Biochemist: A lone tyrosine sits among the leucines of this site on RimM, a ribosome maturation factor from a Crocinitomicaceae bacterium. What is meant to bind there?

The target sequence: MAFFMQDNLKEIGHFSRLHGYNGKLVISFVNENPSILTKKITIWLNTSGLITPFKIQEIQPLNKNKLILTLLNVNKDKAEELKNKSVFINPKDIDFGKEKFDKNNITGYDLFSQEEENLGKVSAVIKIKNNNLIQLYINDKEVLLPYNEKNVLVLDHSKKQIKLDIPDGLIELYTGE

The starting minibinder: HDDDEEERKRLRKIMIVIIKVLRTLSQDDDDDEEREEQIEVLSDFLDYVMEQLEERRRRRRRR

Computed backbone of the complex, before any changes:
């Protein structure tokens, strides 16, 4: 019996499926923010009554409750054995892994156009690989704007403000002219 | 009247359609690899449309 299996390990989710053909695994989180997981944190799985540690080689976002993990020394055949297994971490590692996600979270920021007009507050960020989408509501209409390196004019975390270069006429198409 | 204005209107409509499809594809909990490929292709197309709108804006400002 692995010595740390039952004393201090916290279940954070489970591997719900494989991703692709190269042994990547999708973790589905349960009652936890995916941001707690970093490459510095060791994950643990119960395989046949033994708690086995795995090192994370790469993390790719998938959606708000799921990540794609590449585990060190885990090929497709090994990944199949890990499918549907619960994933655990040591809770004392949480502070060590808690760093970068909050710096890029702009929910609640004031959004300005290039003409300095305040368009409202960011209600959510939808993460898409090369083009995140900023969600806001104008006159009760959902407005979705691309947010990327090319169109961010100002990003001020201390004032919680963001300014975007928005194509003329785009917002009016959402709001009905 | 203005051919550039008409094309910009068309590009903005295309942009909205792409954005709405991307939102729908990314809001699902389904972990389908084919869906992720569709998202990548549409994201690249969105980049192209945005670049076309920027190019037309640069041309108008140079006049």
């Amino acid at each position: 019996m692995a010595f740390f299996m039952q004393d201090n390990l916290k279940e954070i989710g489970h591997f719900s499926r494989l991703h692709g053909y190269n042994g990547k695994l999708v973790i589905s989180f349960v009652n936890e923010n995916p941001s707690i997981l970093t490459k510095k944190i060791t994950i643990w799985l119960n395989t046949s009554g033994l708690i086995t540690p795995f090192k994370i080689q790469e993390i790719q976002p998938l959606n708000k409750n799921k990540l794609i993990l590449t585990l060190l020394n885990v090929n497709k055949d090994k990944a199949e054995e890990l499918k549907n297994k619960s994933v655990f971490i040591n809770p004392k590692d949480i502070d060590f892994g808690k760093e970068k996600f909050d710096k890029n979270n702009i929910t609640g920021y004031d959004l300005f156009s290039q003409e300095e007009e305040n368009l409202g507050k960011v209600s959510a960020v939808i993460k898409i690989k090369n083009n995140n989408l900023i969600q806001l509501y104008i006159n009760d209409k959902e407005v979705l704007l691309p947010y990327n390196e090319k169109n961010v004019l100002v990003l001020d975390h201390s004032k919680k403000q963001i300014k975007l270069d928005i194509p003329d006429g785009l917002i009016e198409l959402y709001t009905g002219e | 009247h203005d051919d550039d204005e008409e094309e910009r209107k068309r590009l903005r409509k295309i942009m909205i359609v792409i954005i709405k499809v991307l939102r729908t594809l990314s809001q699902d909990d389904d972990d389908d690899e084919e869906r992720e490929e569709q998202i990548e292709v549409l994201s690249d197309f969105l980049d192209y449309v945005m670049e076309q709108l920027e190019e037309r804006r640069r041309r108008r400002r140079r006049r």

Structural biologist: Two helices joined by a loop, with the binder's Ile16 resting against that tyrosine, the target's Tyr174. Every structure and binding outcome here is a computed prediction, not a measurement.

Biochemist: Take the binder's Arg23 to Lys, in the first helix.

Structural biologist: Arg23 lies against the target's Ile126 and Leu144 and forms a salt bridge with Glu142. Predicted binding is about the same, so the starting design remains the current lead. Lysine keeps those contacts, suggesting that either long, positive side chain serves.

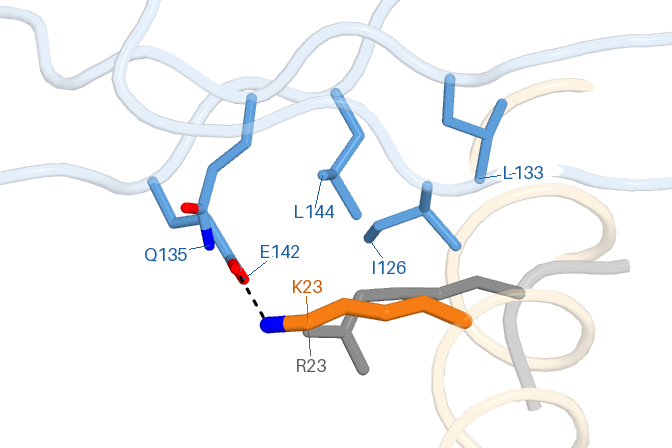
Arg23 to Lys near Ile126, Glu142 and Leu144, with the old side chain gray, the new one orange and target residues blue. Throughout, dashed lines are the polar contacts of just the one model drawn; some don't hold up in repeat predictions, and the text doesn't count them.

Biochemist: What about Leu53 to Val, in the second helix?

Structural biologist: Leu53 rests on the target's Pro167. This design is predicted to bind worse. Valine still reaches the proline, but the binder's Met15 and Leu46 lose the target's Pro146, so the shorter side chain may disturb nearby packing.

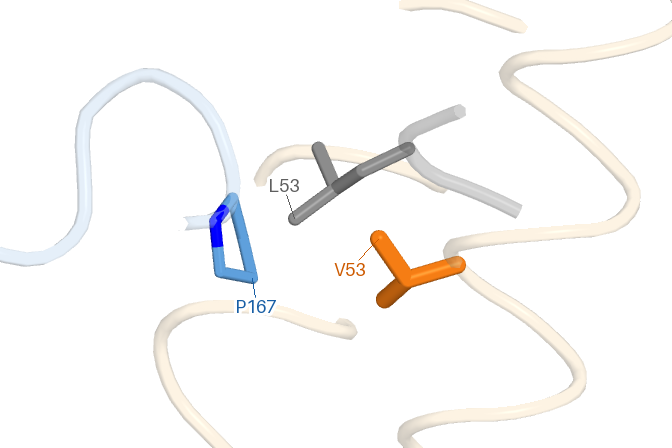
Leu53 to Val beside the target's Pro167.

Biochemist: And reversing a charge in the first helix, Arg12 to Glu?

Structural biologist: Arg12 lies along the target's Asp168 and Gly169, hydrogen bonding to the Asp168 backbone. The design scores level with the current lead. Glutamate meets Pro167 and Leu170 instead, bonding to the latter's backbone, while the binder's Arg8 takes over the bond to Asp168, which may compensate.

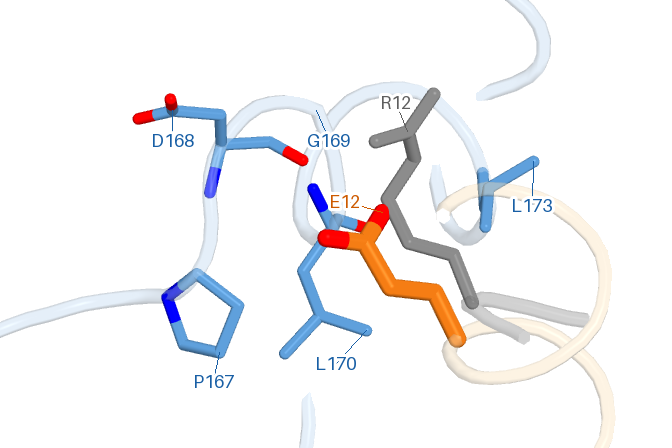
Arg12 to Glu near the target's Pro167, Asp168 and Leu170.

Biochemist: How does Ile19 to Lys fare?

Structural biologist: Ile19, on the first helix, sits in a hydrophobic patch formed by the target's Leu133, Leu144 and Pro146. Predicted binding is far weaker, and no reliable pose emerges. Burying a charge there probably means giving up water with no partner to replace it.

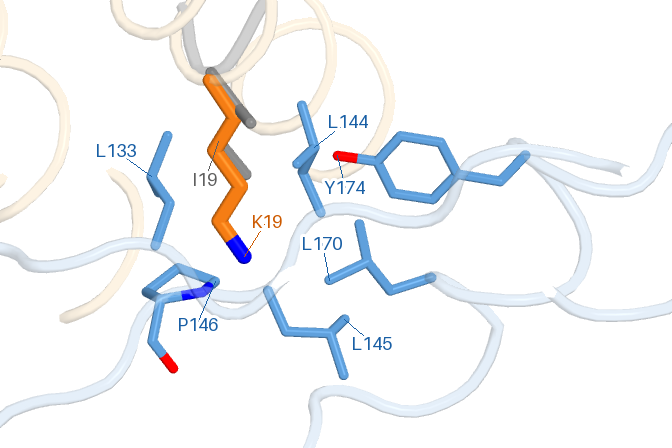
Ile19 to Lys, overlaid on the earlier pose, near the target's Leu133, Leu144 and Pro146.

Biochemist: Then Ile19 to Trp?

Structural biologist: Against isoleucine in that same patch, tryptophan scores below the current lead. It keeps the old partners and adds the target's Leu170, but the binder shifts, and its Met15 loses Pro146 and Pro167. The ring seems too bulky to fit without displacing its neighbors.

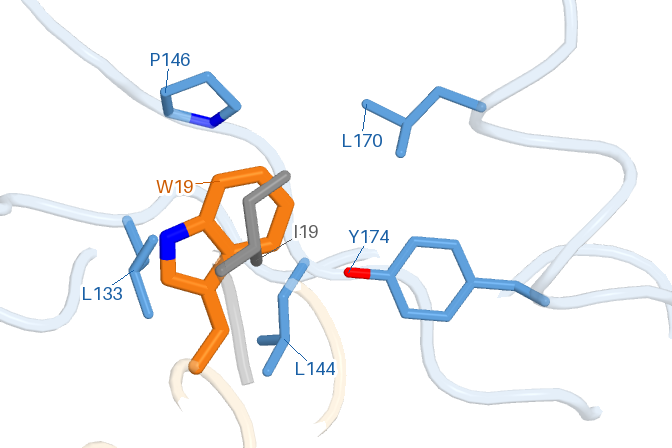
Ile19 to Trp among the target's Leu133, Leu144, Pro146 and Leu170.

Biochemist: And Ile19 to Leu?

Structural biologist: That moves the branch point of the side chain facing the patch. Predicted binding is stronger, and this design becomes the current lead. Leucine touches the same target residues, so the contacts don't explain the gain. Its shape may fit better, and leucine generally favors helices more than isoleucine does.

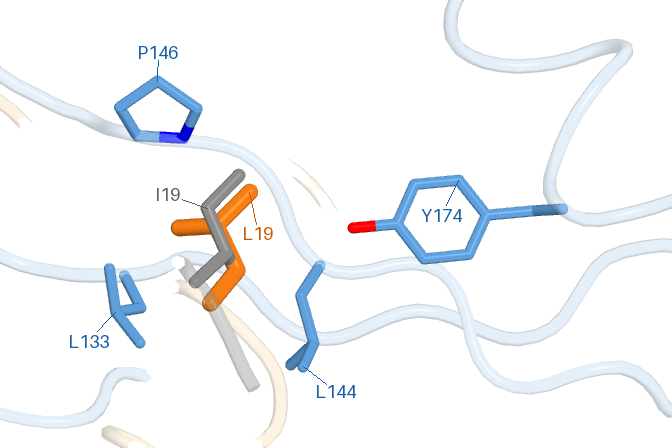
Ile19 to Leu against the target's Leu133, Leu144 and Pro146.

Biochemist: With Leu19 in place, what does Leu46 to Ser do?

Structural biologist: Leu46, in the second helix, leans on the target's Asn131. The design is predicted to bind worse. Serine only grazes Asn131, while the binder's Leu19 loses Leu133 and its Met15 loses Pro146. Leucine's bulk may support the packing of the first helix.

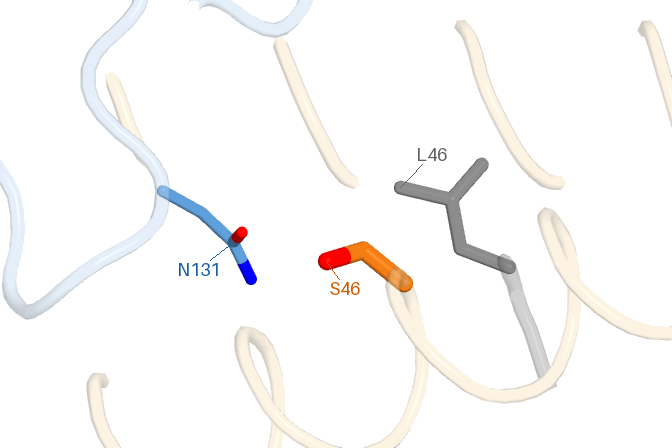
Leu46 to Ser beside the target's Asn131.

Biochemist: What happens with Leu53 to Gln?

Structural biologist: It replaces the hydrophobic side chain on the target's Pro167, and predicted binding is weaker. Glutamine hardly reaches Pro167 or Asp168, and the binder's Met15 again leaves Pro146. Together with valine, this suggests that the position needs both leucine's reach and its nonpolar tip.

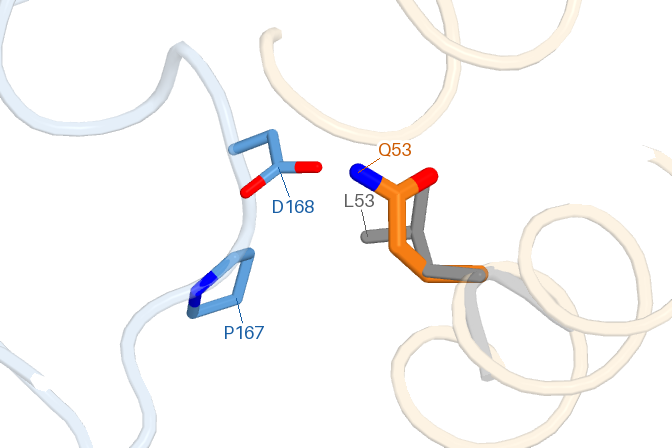
Leu53 to Gln near the target's Pro167 and Asp168, with the old binder overlaid on the new pose.

Biochemist: Ser43 to Gln, also in the second helix?

Structural biologist: In the current lead, Ser43 just brushes the target's Ile128, Asn130 and Asn131. Predicted binding hardly changes. Glutamine settles against Ile128, but that contact apparently adds little.

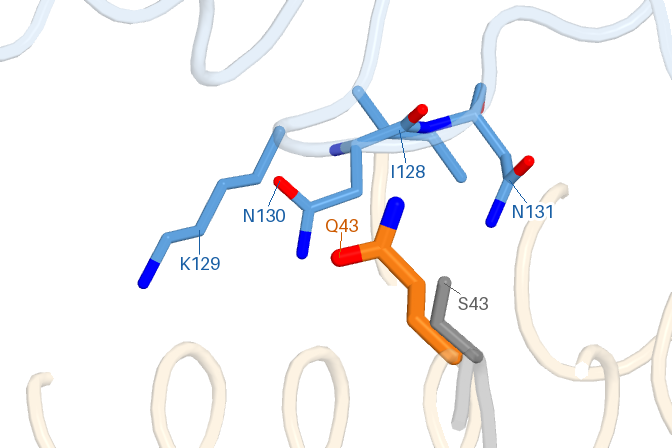
Ser43 to Gln near the target's Ile128, Asn130 and Asn131.

Biochemist: How about Glu36 to Met?

Structural biologist: Glu36, early in the second helix, lies against the target's Leu62. The two designs score alike. Methionine keeps that contact, and elsewhere the binder's Glu51 gains a salt bridge to the target's Lys150. Glutamate's carbon stem may already supply what Leu62 needs.

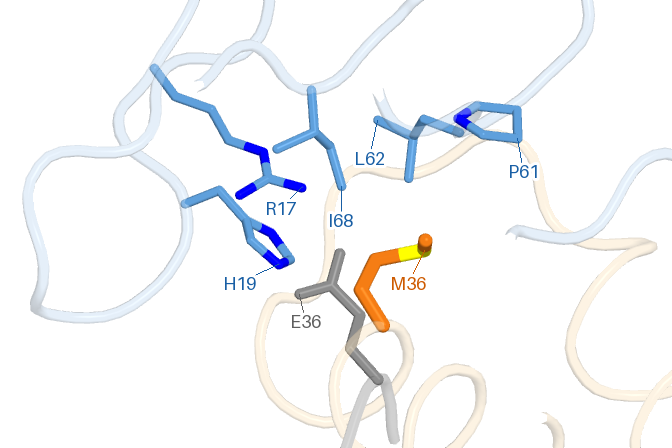
Glu36 to Met beside the target's Leu62.

Biochemist: And an aromatic on the first helix, Lys13 to Tyr?

Structural biologist: Lys13 touches the target's Leu173. The design is predicted to bind about as well as the current lead. Tyrosine touches the same leucine, so a ring seems to offer no more than lysine's carbon chain.

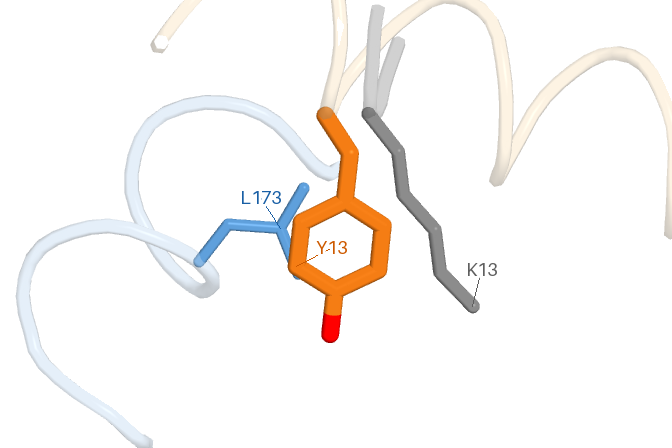
Lys13 to Tyr beside the target's Leu173.

Biochemist: What does Leu46 to Phe give?

Structural biologist: Here the ring replaces the leucine on the target's Asn131. This design scores far below the current lead. Phenylalanine keeps Asn131 and reaches Pro146, but the binder's Met15 loses that proline. Crowding is plausible, though the contacts don't account for so large a drop. With serine also unfavorable, a medium size seems to suit.

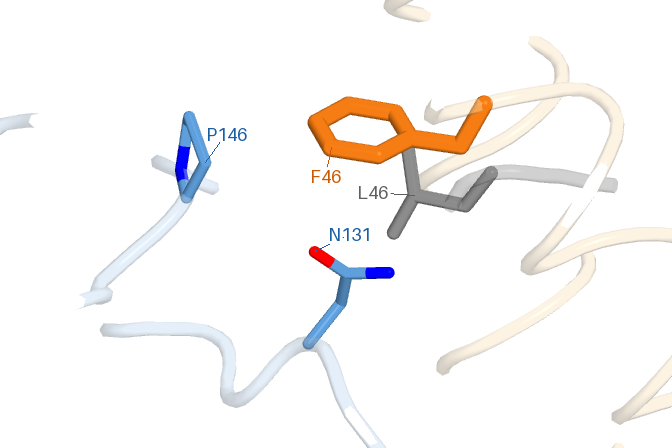
Leu46 to Phe near the target's Asn131 and Pro146.

Biochemist: And Leu22 to Arg?

Structural biologist: Leu22, on the first helix, covers the target's Ile128. The design is predicted to bind far worse, with no dependable placement on the target. A long, charged side chain probably cannot be accommodated against this nonpolar surface.

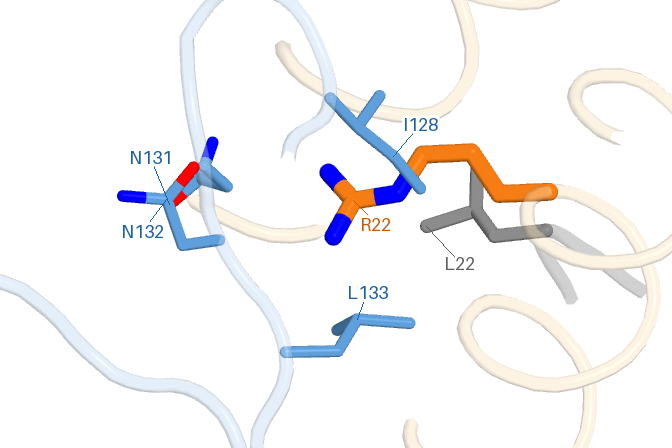
Leu22 to Arg near the target's Ile128, Asn131 and Leu133.

Biochemist: What about Arg12 to Ile?

Structural biologist: In the current lead, Arg12 bonds to the target's Asp168 backbone and also lies against Gly169, Leu170 and Leu173. Predicted binding is essentially unchanged. Isoleucine contacts Pro167 and both leucines, and the binder's Arg8 again supplies the bond to Asp168. The gains and losses may cancel.

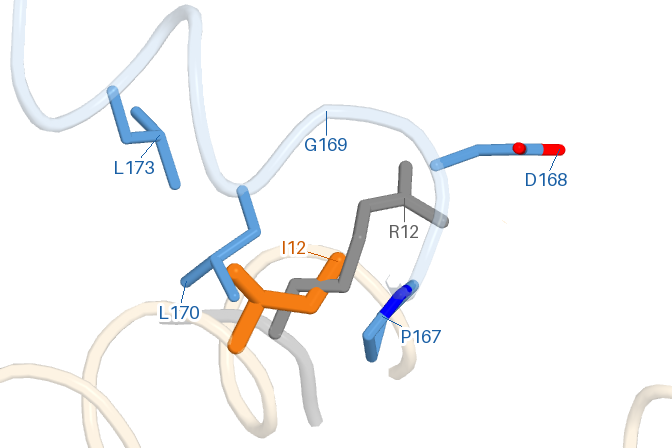
Arg12 to Ile near the target's Pro167, Asp168, Leu170 and Leu173.

Biochemist: In the binder's loop, Asp31 to Leu?

Structural biologist: Asp31 forms a salt bridge with the target's Arg17. The design scores about even with the current lead. Leucine makes no lasting contact with the target, so the bridge appears dispensable, as exposed ones often are.

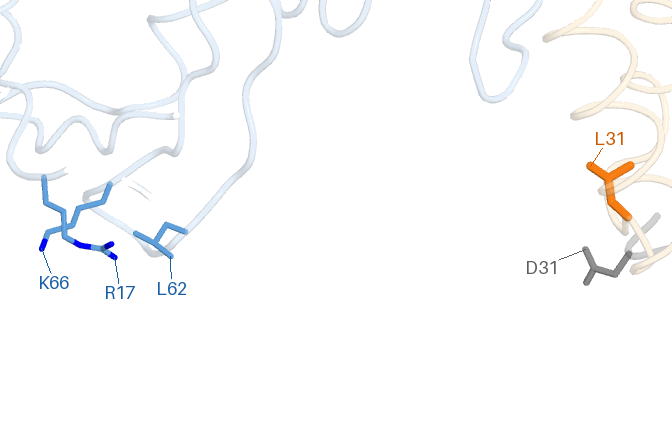
Asp31 to Leu near the target's Arg17, Leu62 and Lys66.

Biochemist: How does Asp47 to Phe compare?

Structural biologist: Asp47, in the second helix, hydrogen bonds to the target's Asn131. There is no clear change in predicted binding. The ring spreads over Asn131, Asn148 and Lys150, perhaps trading the hydrogen bond for contact of similar value on this polar surface.

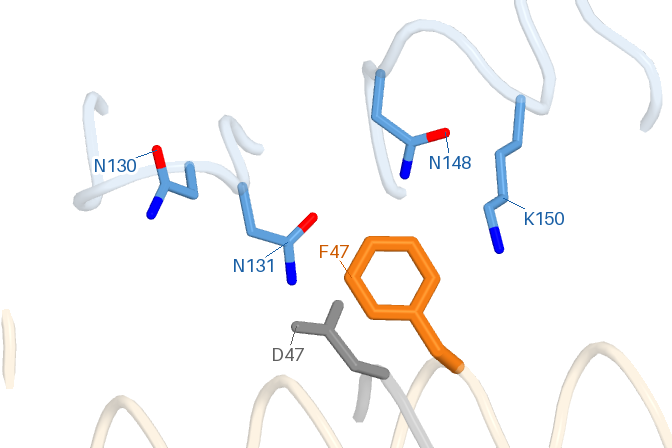
Asp47 to Phe near the target's Asn131, Asn148 and Lys150.

Biochemist: And Arg12 to Lys?

Structural biologist: Arginine, again, bonds to the target's Asp168 backbone and touches Gly169, Leu170 and Leu173. This design scores above the current lead and takes its place. Lysine keeps the bond and both leucines while reaching Pro167. Glutamate and isoleucine reach that proline too, but neither bonds to Asp168 itself, so the combination may be what helps.

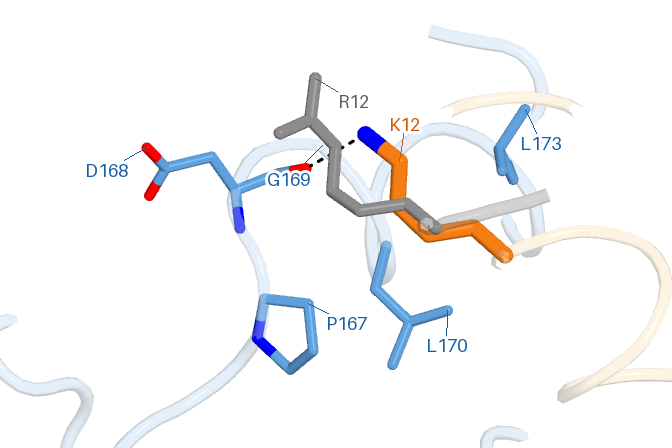
Arg12 to Lys near the target's Pro167, Asp168, Leu170 and Leu173.

Biochemist: Which design is best overall?

Structural biologist: The one carrying Ile19 to Leu and Arg12 to Lys. Its predicted binding is far stronger than the starting design's, and its interface is modelled with confidence.

Its sequence: HDDDEEERKRLKKIMIVILKVLRTLSQDDDDDEEREEQIEVLSDFLDYVMEQLEERRRRRRRR

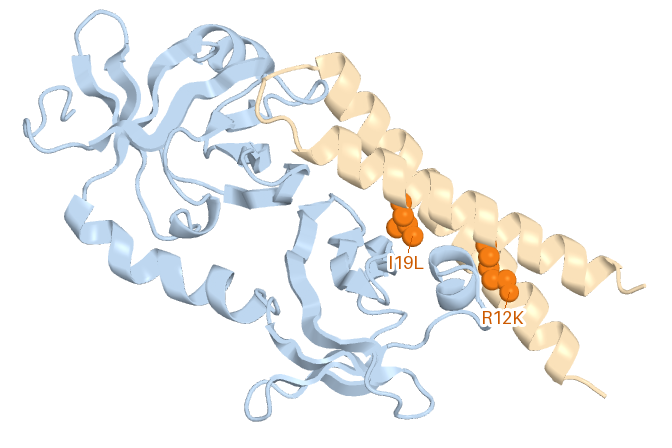
The final complex, with the target pale blue, the binder pale orange and the side chains of Lys12 and Leu19 as orange spheres.

Biochemist: So what does this target want from a binder?

Structural biologist: The predictions favor closely fitted aliphatic side chains. On the binder's first helix, that means Leu19 in the target's Leu133, Leu144 and Pro146 patch, and Leu22 over Ile128. On the second, it means Leu46 near Asn131 and Leu53 on Pro167. The binder's Met15 and Ile16 extend the hydrophobic face toward Leu170 and Tyr174. Neither is mutated here, but Met15 loses Pro146 in each lower-scoring design that has a reliable pose.

At binder position 12, the predictions prefer lysine, which can lie on nonpolar residues while bonding to the target's Asp168 backbone. Arginine or lysine serves at 23, opposite the target's Glu142, and binder positions 13, 31, 36, 43 and 47 accept the substitutions tried without benefit. What the predictions warn against is a positive charge at 19 or 22, a large ring at 19 or 46, and a smaller or polar side chain at 46 or 53.